Client: The site on this target is a sheet of strands whose exposed face mixes greasy side chains and aromatic rings with scattered charges and polar groups. A binder has to cover the nonpolar part tightly without stranding its own charges there. The target is a fimbrial (pilus) outer membrane usher protein from Pseudomonadota, possibly one domain of it, and the binder is an 84-residue minibinder with two long helices.
Target sequence: DRPGTSKQYQVGYKNAWRSVNYGFSALRTEEGVLGRSDTQYLLSMSVPLGRGTHPVSFSADLGVRDRGGYDNSRVGITGSAGVDNNFSYGAALSDSREGGTTAIGNAEYRSRYSALNATYSHSRDFRQASVG
Starting binder, the first template: SKEKEEEKEKIKKIFKEMYEIAKRMAEKLLKIIREAKKAVKDSSKEAKEAVEEAEESLEEVLELMKELYEFPEKTIEEIFEKLD

Folding the sequences together gives this model.
């Protein structure tokens, strides 16, 4: 319609197999008169893995482009433990083509008076930790 | 048409690549959690419990991935069959 405007087309599909919930989508971007196009493919999944009274979940998200190849990915797990699920935790690994790999961990303890949490991240160039 | 067949094969290849990436990333995360398990062996019951549950859960995910090796390919074929 307007000169120089890029166009985007998207298709998506979601379904489940046993306990795995997954999604796939493709996003195509077409750039004007030059005829350049790129398609980004995204995959997501989550798997509930709870045992008894405390839920645990795994998730993954991945991105690939047909012109640039691998773009980014992330996997992670979250869950809870303790009496009445008062201890929450997570661990994740993310990676990007340009930024490298980062590992992340977190935990939170909750009481009727307060919540304490801690996080830690580790990447090629930085380490960071916090307590709140 | 031939153009649709070529696009279909391209998408199947991309799915297989994404499956392999997800598997490798989950394996790396499991290794990290196993190292964390060693680091917390003298810590609180809740911390040890959490790391053990994370390890067992990732092992279960990896076993599901072995059973799902052909899953993305079957899903793509099913979608394209419905579009025909």
């Amino acid at each position: 319609d307007r000169p120089g405007t890029s166009k985007q087309y998207q298709v998506g599909y979601k379904n489940a197999w046993r306990s795995v919930n997954y999604g796939f989508s493709a996003l195509r971007t077409e750039e004007g008169v030059l005829g350049r196009s790129d398609t980004q493919y995204l995959l997501s999944m989550s798997v509930p893995l709870g045992r008894g009274t405390h839920p645990v979940s795994f998730s993954a998200d991945l991105g690939v482009r047909d012109r640039g190849g691998y773009d980014n990915s992330r996997v992670g797990i979250t869950g809870s433990a303790g009496v009445d699920n008062n201890f929450s935790y997570g661990a994740a690994l993310s990676d990007s083509r340009e930024g490298g790999t980062t590992a992340i961990g977190n935990a939170e303890y909750r009481s009727r008076y307060s919540a304490l949490n801690a996080t830690y991240s580790h990447s090629r160039d930085f380490r960071q930790a916090s307590v709140g | 048409s031939k153009e649709k067949e070529e696009e279909k094969e391209k998408i199947k290849k991309i799915f297989k690549e994404m499956y392999e990436i997800a598997k490798r990333m989950a394996e790396k995360l499991l290794k990290i959690i196993r190292e964390a398990k060693k680091a917390v062996k003298d810590s609180s019951k809740e911390a040890k419990e959490a790391v053990e549950e994370a390890e067992e859960s990732l092992e279960e995910v990896l076993e599901l991935m072995k059973e799902l090796y052909e899953f993305p390919e079957k899903t793509i074929e099913e979608i394209f069959e419905k579009l025909d």

Consultant: Every structure and every verdict on binding here is computed, not measured. Whether any of these designs really binds is unknown.

In the starting model, helix 1 of the binder lays Met18, Met25 and Leu29 over target residues such as Leu62, Val75 and Ala91. Helix 2 brings Val61 to Leu49 and Phe58, and Leu68 and Phe71 to Trp17.

Client: The first mutant carries three replacements: Ala26 to Phe on helix 1, and Glu60 to Val and Val61 to Arg on helix 2. How does it fare?

Consultant: It is computed to be strongly unfavorable, so the template stands. Ala26 touches target Phe58, Glu60 touches Leu49, and Val61 touches both. The mutant has no reliably modelled placement, so its new contacts can't be read. One plausible inference is that arginine's charge suits the nonpolar spot under Val61 poorly, but the three changes can't be separated.

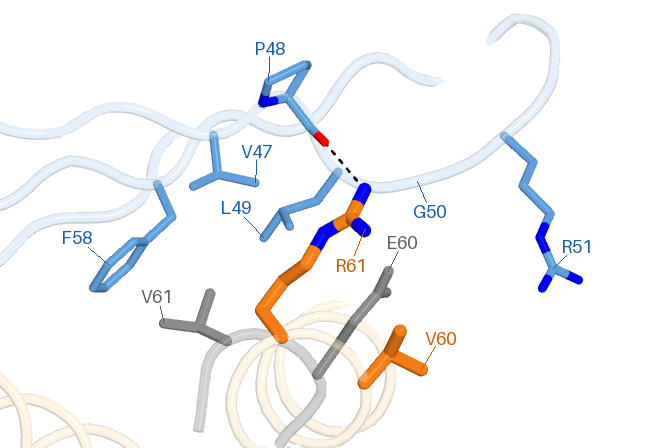
Val61 to Arg and Glu60 to Val, old side chains gray and new ones orange, near target Leu49 and Phe58 in blue. The close-ups each come from a single predicted structure, whose polar contacts are dashed; the text goes by what most predictions agree on, which may be fewer bonds.

Client: Next, Ile14 to Met on helix 1, with Ala50 to Ser and Ala54 to Leu on helix 2. What happens?

Consultant: This combination is computed to be unfavorable, and the template is kept. Met14 holds Tyr41 of the target and adds Phe24 and Val64; Ser50 keeps Phe87 and Tyr89; Leu54 keeps Ile77 and adds Tyr89. Elsewhere, binder Leu29 loses Gly76 and Glu46 loses Phe87, while Glu60 gains a salt bridge to Arg51. The contacts don't explain the result, and no single replacement can be blamed.

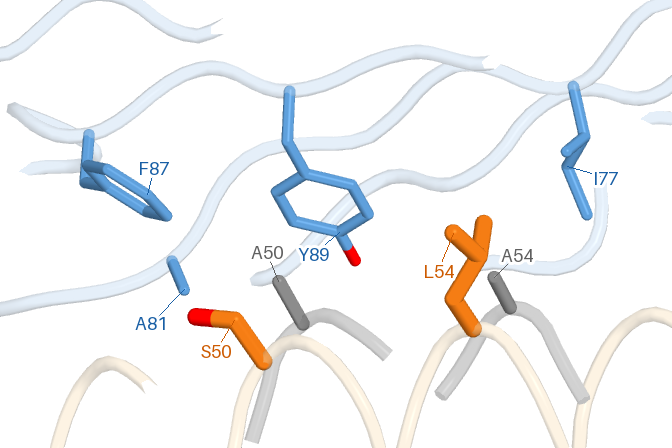
Ala50 to Ser and Ala54 to Leu, beside target Ile77, Phe87 and Tyr89.

Client: Take one replacement alone: Leu29 to Thr, in helix 1. Leu29 lies against Val75, Gly76, Ala91 and Ala92 of the target. Does threonine serve there?

Consultant: No, the change is computed to be strongly unfavorable, and the template keeps Leu29. The model finds no dependable placement for the mutant. Threonine is smaller and more polar than leucine, so it probably fills this nonpolar patch less well.

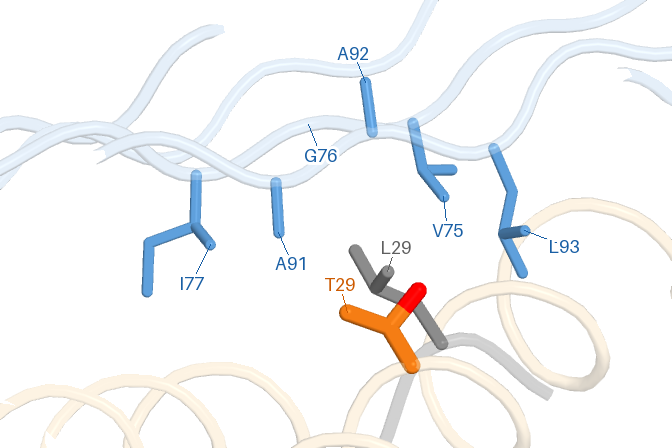
Leu29 to Thr, facing target Val75, Gly76, Ala91 and Ala92.

Client: And Glu53 to Met, on helix 2?

Consultant: This one is computed to be neutral, so the template is unchanged. Glu53 only grazes target His54, Val56 and Tyr89, whereas Met53 settles against His54. The nonpolar side chain is evidently tolerated, but its firmer contact brings no predicted gain.

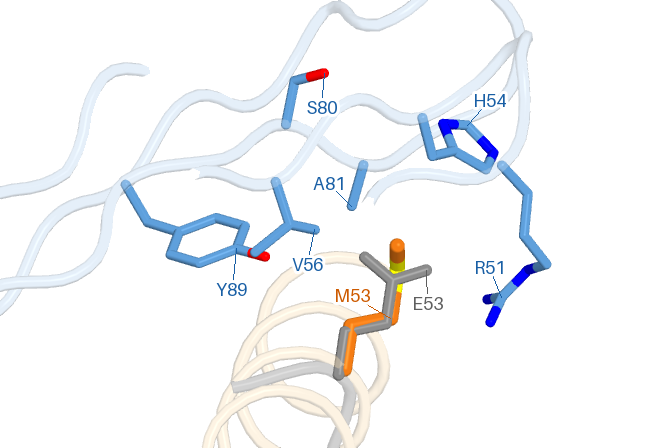
Glu53 to Met, near target His54, Val56 and Tyr89.

Client: Three on helix 2, then: Val61 to Met, Leu68 to Tyr and Thr75 to Tyr.

Consultant: Together they are computed to be unfavorable, and the template stays. In it, Val61 covers Leu49 and Phe58, Leu68 rests on Trp17, and Thr75 meets Tyr13. The mutant's placement is too uncertain to show what replaces those contacts. All three side chains grow, so crowding is possible, but nothing here isolates a culprit.

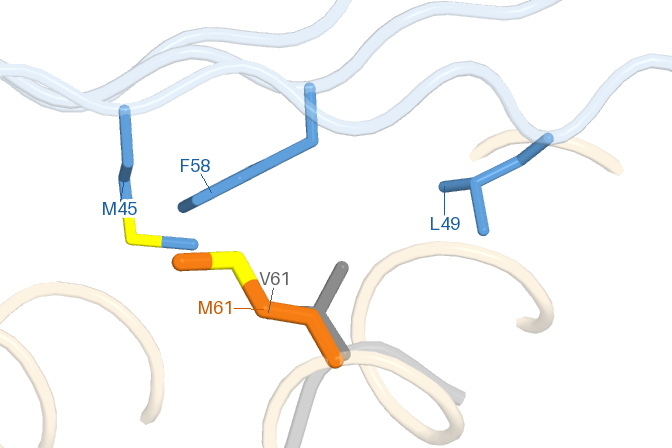
Val61 to Met, with the mutant laid onto the earlier design's pose, near target Met45, Leu49 and Phe58.

Client: Back to helix 1, with Ala26 to Asp alone. How does a small acid do against target Phe58?

Consultant: It is computed to be unfavorable, and Ala26 remains in the template. Asp26 makes only marginal contact with Phe58 and Val75. Nearby, Ala22 loses Leu62 and Leu29 loses Gly76. A likely reason is that a negative charge is poorly matched to these nonpolar neighbors.

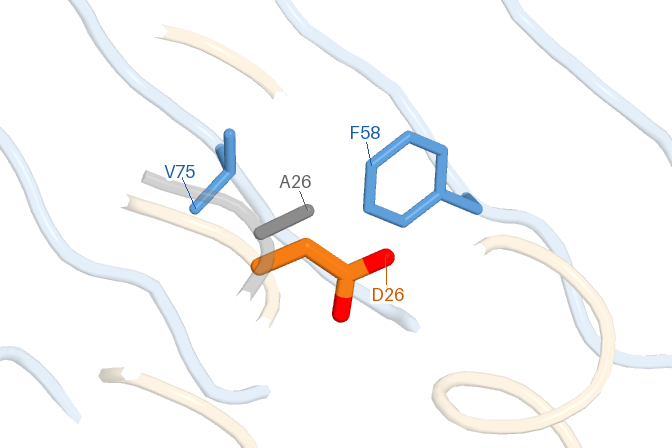
Ala26 to Asp, beside target Phe58 and Val75.

Client: What about Lys28 to Arg, also on helix 1, where the lysine lies along target Leu93?

Consultant: That replacement is computed to be favorable, and Arg28 enters the template. The positive charge is kept and so is the contact with Leu93, while Ile32 gives up its own hold on Leu93. The listed contacts therefore don't account for the gain.

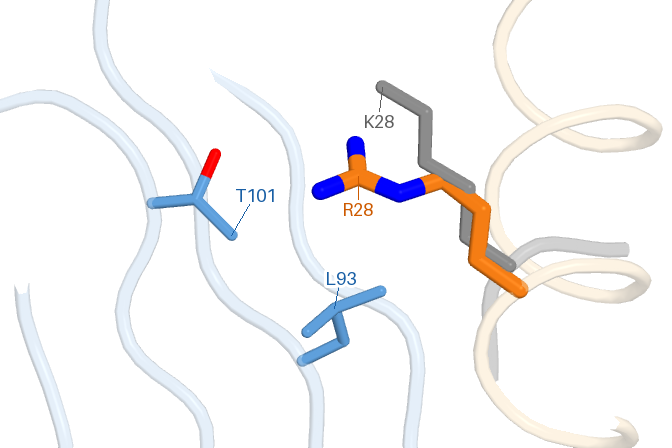
Lys28 to Arg, near target Leu93 and Thr101.

Client: With Arg28 in place, position 53 comes up again: Glu53 to Leu. The glutamate now leans on target Val56.

Consultant: Here the mutant is computed to be favorable, and Leu53 joins the template. Leu53 lies against Arg51 and His54. Around it, Glu49 gains a hydrogen bond to His54 and contact with Ala81, and Ser57 picks up Val56. Removing one of two nearby acids may leave Glu49 better placed to engage His54, though that is an inference.

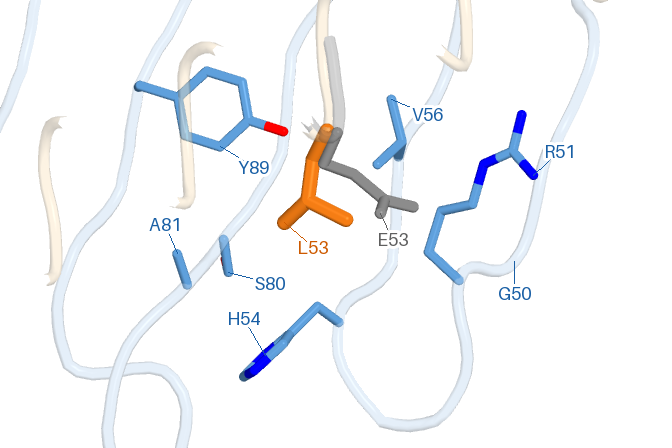
Glu53 to Leu, near target Arg51, His54 and Val56.

Client: Now Glu17 to Val and Leu29 to Ala on helix 1, together with Leu83 to Trp near the end of helix 2.

Consultant: The trio is computed to be strongly unfavorable, leaving the template as it was. Glu17 and Leu83 barely meet the target, at Tyr70 and Gly12, while Leu29 is well buried against Val75, Gly76, Ala91 and Ala92. The mutant has no trustworthy placement. Losing leucine's bulk at 29 is a reasonable suspect, but not a proven one.

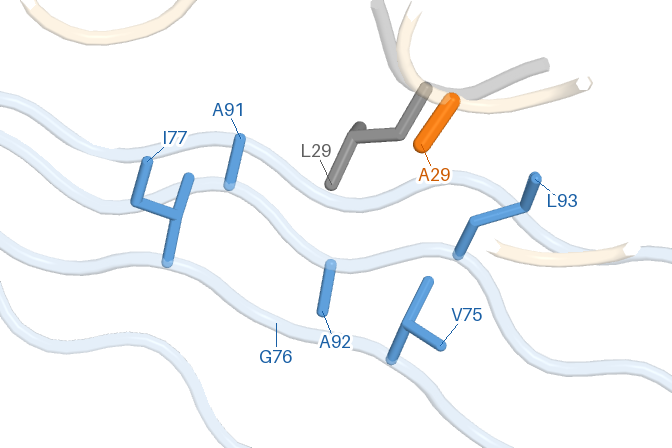
Leu29 to Ala, facing target Val75, Gly76, Ala91 and Ala92.

Client: A related pair keeps Glu17: Leu29 to Ala with Leu83 to Tyr. Is the answer different?

Consultant: It isn't; the pair is again computed to be strongly unfavorable, and the template holds. Once more the model gives no placement to rely on. Since Glu17 is untouched, its replacement isn't needed for a failure of this size. Alanine's small size at 29 remains the likelier reason, with Tyr83 not excluded.

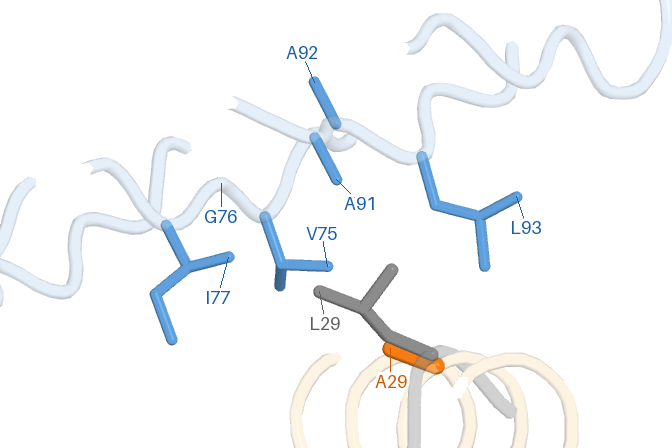
Leu29 to Ala in the pair with Leu83 to Tyr, near target Val75, Gly76, Ala91 and Ala92.

Client: Next are Ile14 to Val and Ala22 to Leu on helix 1, with Leu68 to Phe on helix 2.

Consultant: As a set they are computed to be favorable, and all three are carried forward. Val14 keeps Tyr41. Leu22 extends from Leu62 to Leu43 and Ala60 of the target, and Phe68 keeps Trp17 while adding Tyr22. Glu78 also gains Tyr13, though Met65 loses Phe58. Greater nonpolar and aromatic cover plausibly helps, but the credit can't be divided.

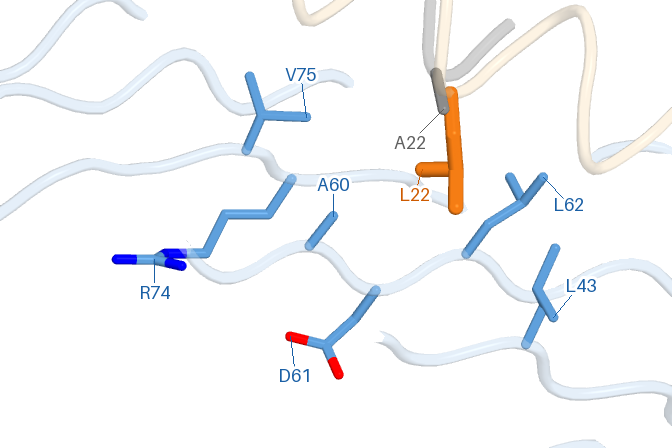
Ala22 to Leu, reaching toward target Leu43, Ala60 and Leu62.

Client: Two positions without steady target contact follow: Glu17 to Ile on helix 1 and Pro72 to Leu on helix 2.

Consultant: The pair is computed to be favorable, and both enter the template. Neither new side chain holds the target steadily. Leu58 gains Ile77, Met65 regains Phe58 and Phe68 adds Val20, while Lys10 loses its salt bridge to Asp66, Ile11 loses Phe24 and Met18 loses Leu42. Leucine generally suits a helix better than proline, so the benefit may come through the binder's own shape.

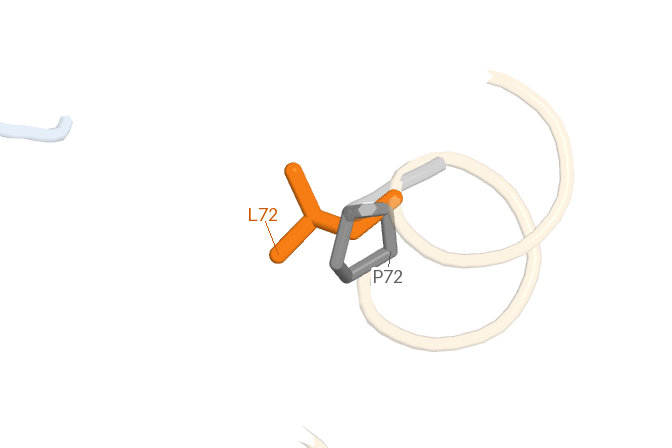
Pro72 to Leu, with no target residue close enough to be drawn.

Client: Then Leu22 to Phe and Leu29 to Asp on helix 1, plus Ala54 to Glu on helix 2.

Consultant: This mutant is computed to be strongly unfavorable, and the template is retained. Phe22 holds Ala60 and Leu62 and adds Met45 and Asp61; Glu54 rests on Ile77. Asp29, however, gives up Val75, Gly76, Ala91 and Ala92 and touches only Leu93. A charge in place of leucine there is the plausible weakness, though the edits arrive together.

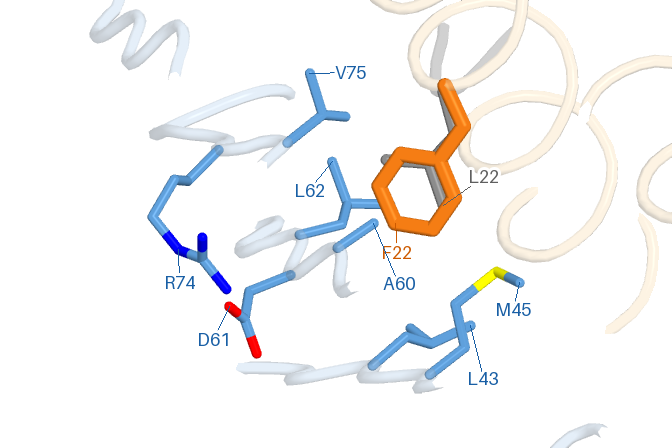
Leu22 to Phe, near target Met45, Ala60, Asp61 and Leu62.

Client: On helix 2, consider Phe68 to Tyr with Phe71 to Leu, both close to target Trp17.

Consultant: The double replacement is computed to be unfavorable, so both phenylalanines stay in the template. Tyr68 keeps Trp17 and Tyr22 but loses Val20, and Leu71 still touches Trp17. Leu22 also loses Ala60, Met65 loses Phe58 and Glu67 loses its packing on Trp17. Added polarity at 68 or the missing ring at 71 could matter; the pair can't say which.

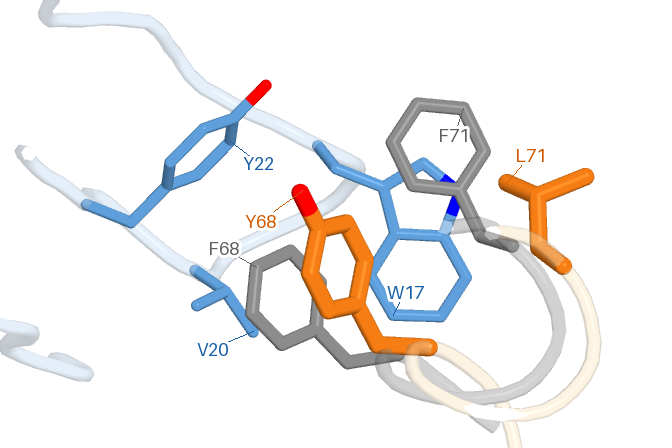
Phe68 to Tyr and Phe71 to Leu, around target Trp17, Val20 and Tyr22.

Client: What of Met25 to Gln and Lys38 to Arg on helix 1, with Leu64 to Ile on helix 2?

Consultant: Overall they are computed to be neutral, and the template doesn't change. Gln25 keeps Val75 but loses Ser73, Leu93, Ser94 and Asp95. Ile64 only brushes Trp17, Val20 and Val47, and Arg38 stays clear of the target. Meanwhile Arg28 trades Leu93 for Thr101, and Leu29 and Ile32 gain Leu93, which may offset the losses.

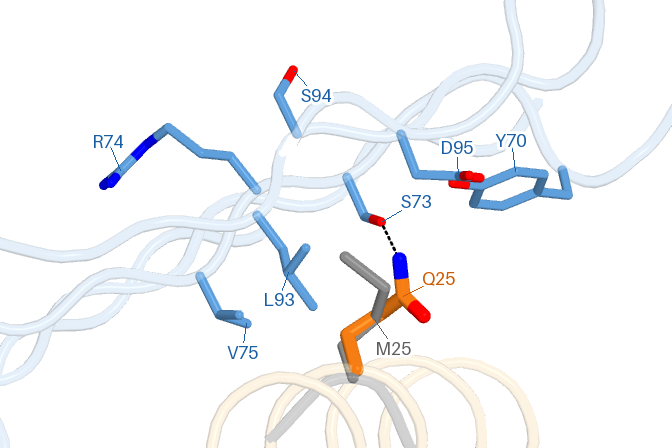
Met25 to Gln, near target Ser73, Val75, Leu93 and Asp95.

Client: And Leu22 to Phe on helix 1, with Glu46 to Gln and Glu67 to Pro on helix 2?

Consultant: That set is also computed to be neutral, and the template is kept. Phe22 adds Met45 and Asp61, Gln46 keeps Phe87, and Pro67 keeps Trp17 but loses the salt bridge to Arg18. Val14 and Phe15 gain Leu43 and Ala26 gains Phe58, while Arg28 loses Leu93 and its hydrogen bond to Thr101, and Leu64 loses Val20. Gains and losses may simply balance.

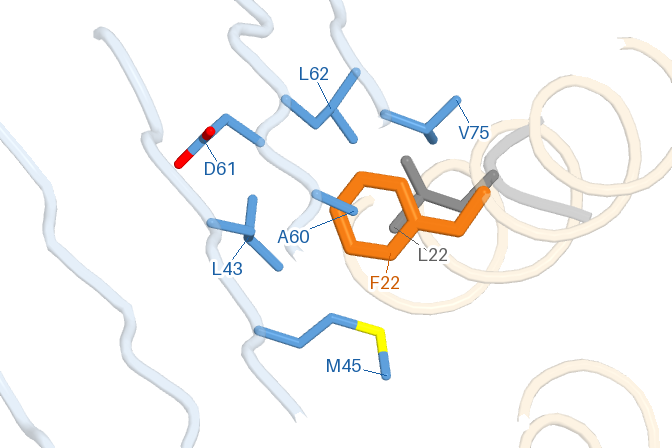
Leu22 to Phe, near target Leu43, Met45, Ala60 and Leu62.

Client: Which design stands at the end, and what does it carry?

Consultant: The best is the template with Val14, Ile17, Leu22, Arg28, Leu53, Phe68 and Leu72, computed to be strongly favorable relative to the start.
Final binder: SKEKEEEKEKIKKVFKIMYEILKRMAERLLKIIREAKKAVKDSSKEAKEAVELAEESLEEVLELMKEFYEFLEKTIEEIFEKLD

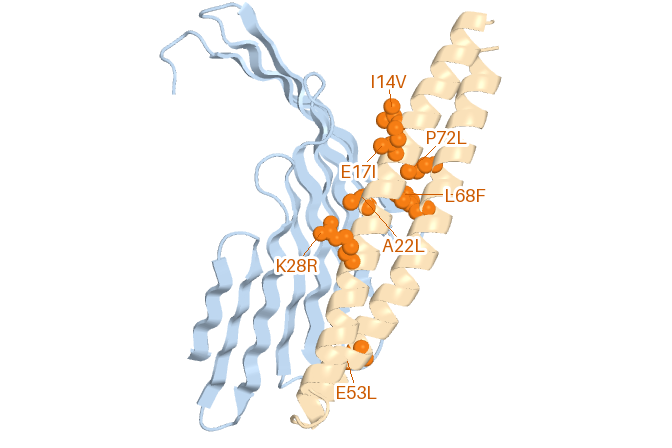
The whole final complex, target pale blue and binder pale orange, with the side chains changed from the start as orange spheres.

Client: So what does this target want from a binder?

Consultant: The predictions favor a large nonpolar side chain at 29, against Val75, Gly76, Ala91 and Ala92. Threonine fails there alone, and alanine and aspartate appear only in failing sets. At 26, beside Phe58, they favor small and uncharged: aspartate fails alone, phenylalanine only in company. Val61, over Leu49 and Phe58, is best left alone, though both of its replacements come in mixed sets.

Leucine at 22 belongs to a favorable set, and phenylalanine there appears in one neutral and one strongly unfavorable set, so the ring itself looks tolerable. Near Trp17, phenylalanine at 68 and 71 is the safer choice, with tyrosine at 68 doubtful. Arginine at 28 and leucine at 53 each help alone, while methionine at 53 is neutral in the earlier template.

Met25 and the Glu67 salt bridge look less critical, since sets that alter them come out neutral. Positions away from the target, such as 17 and 72, still deserve attention. Above all, avoid putting charge or lost bulk into the nonpolar center.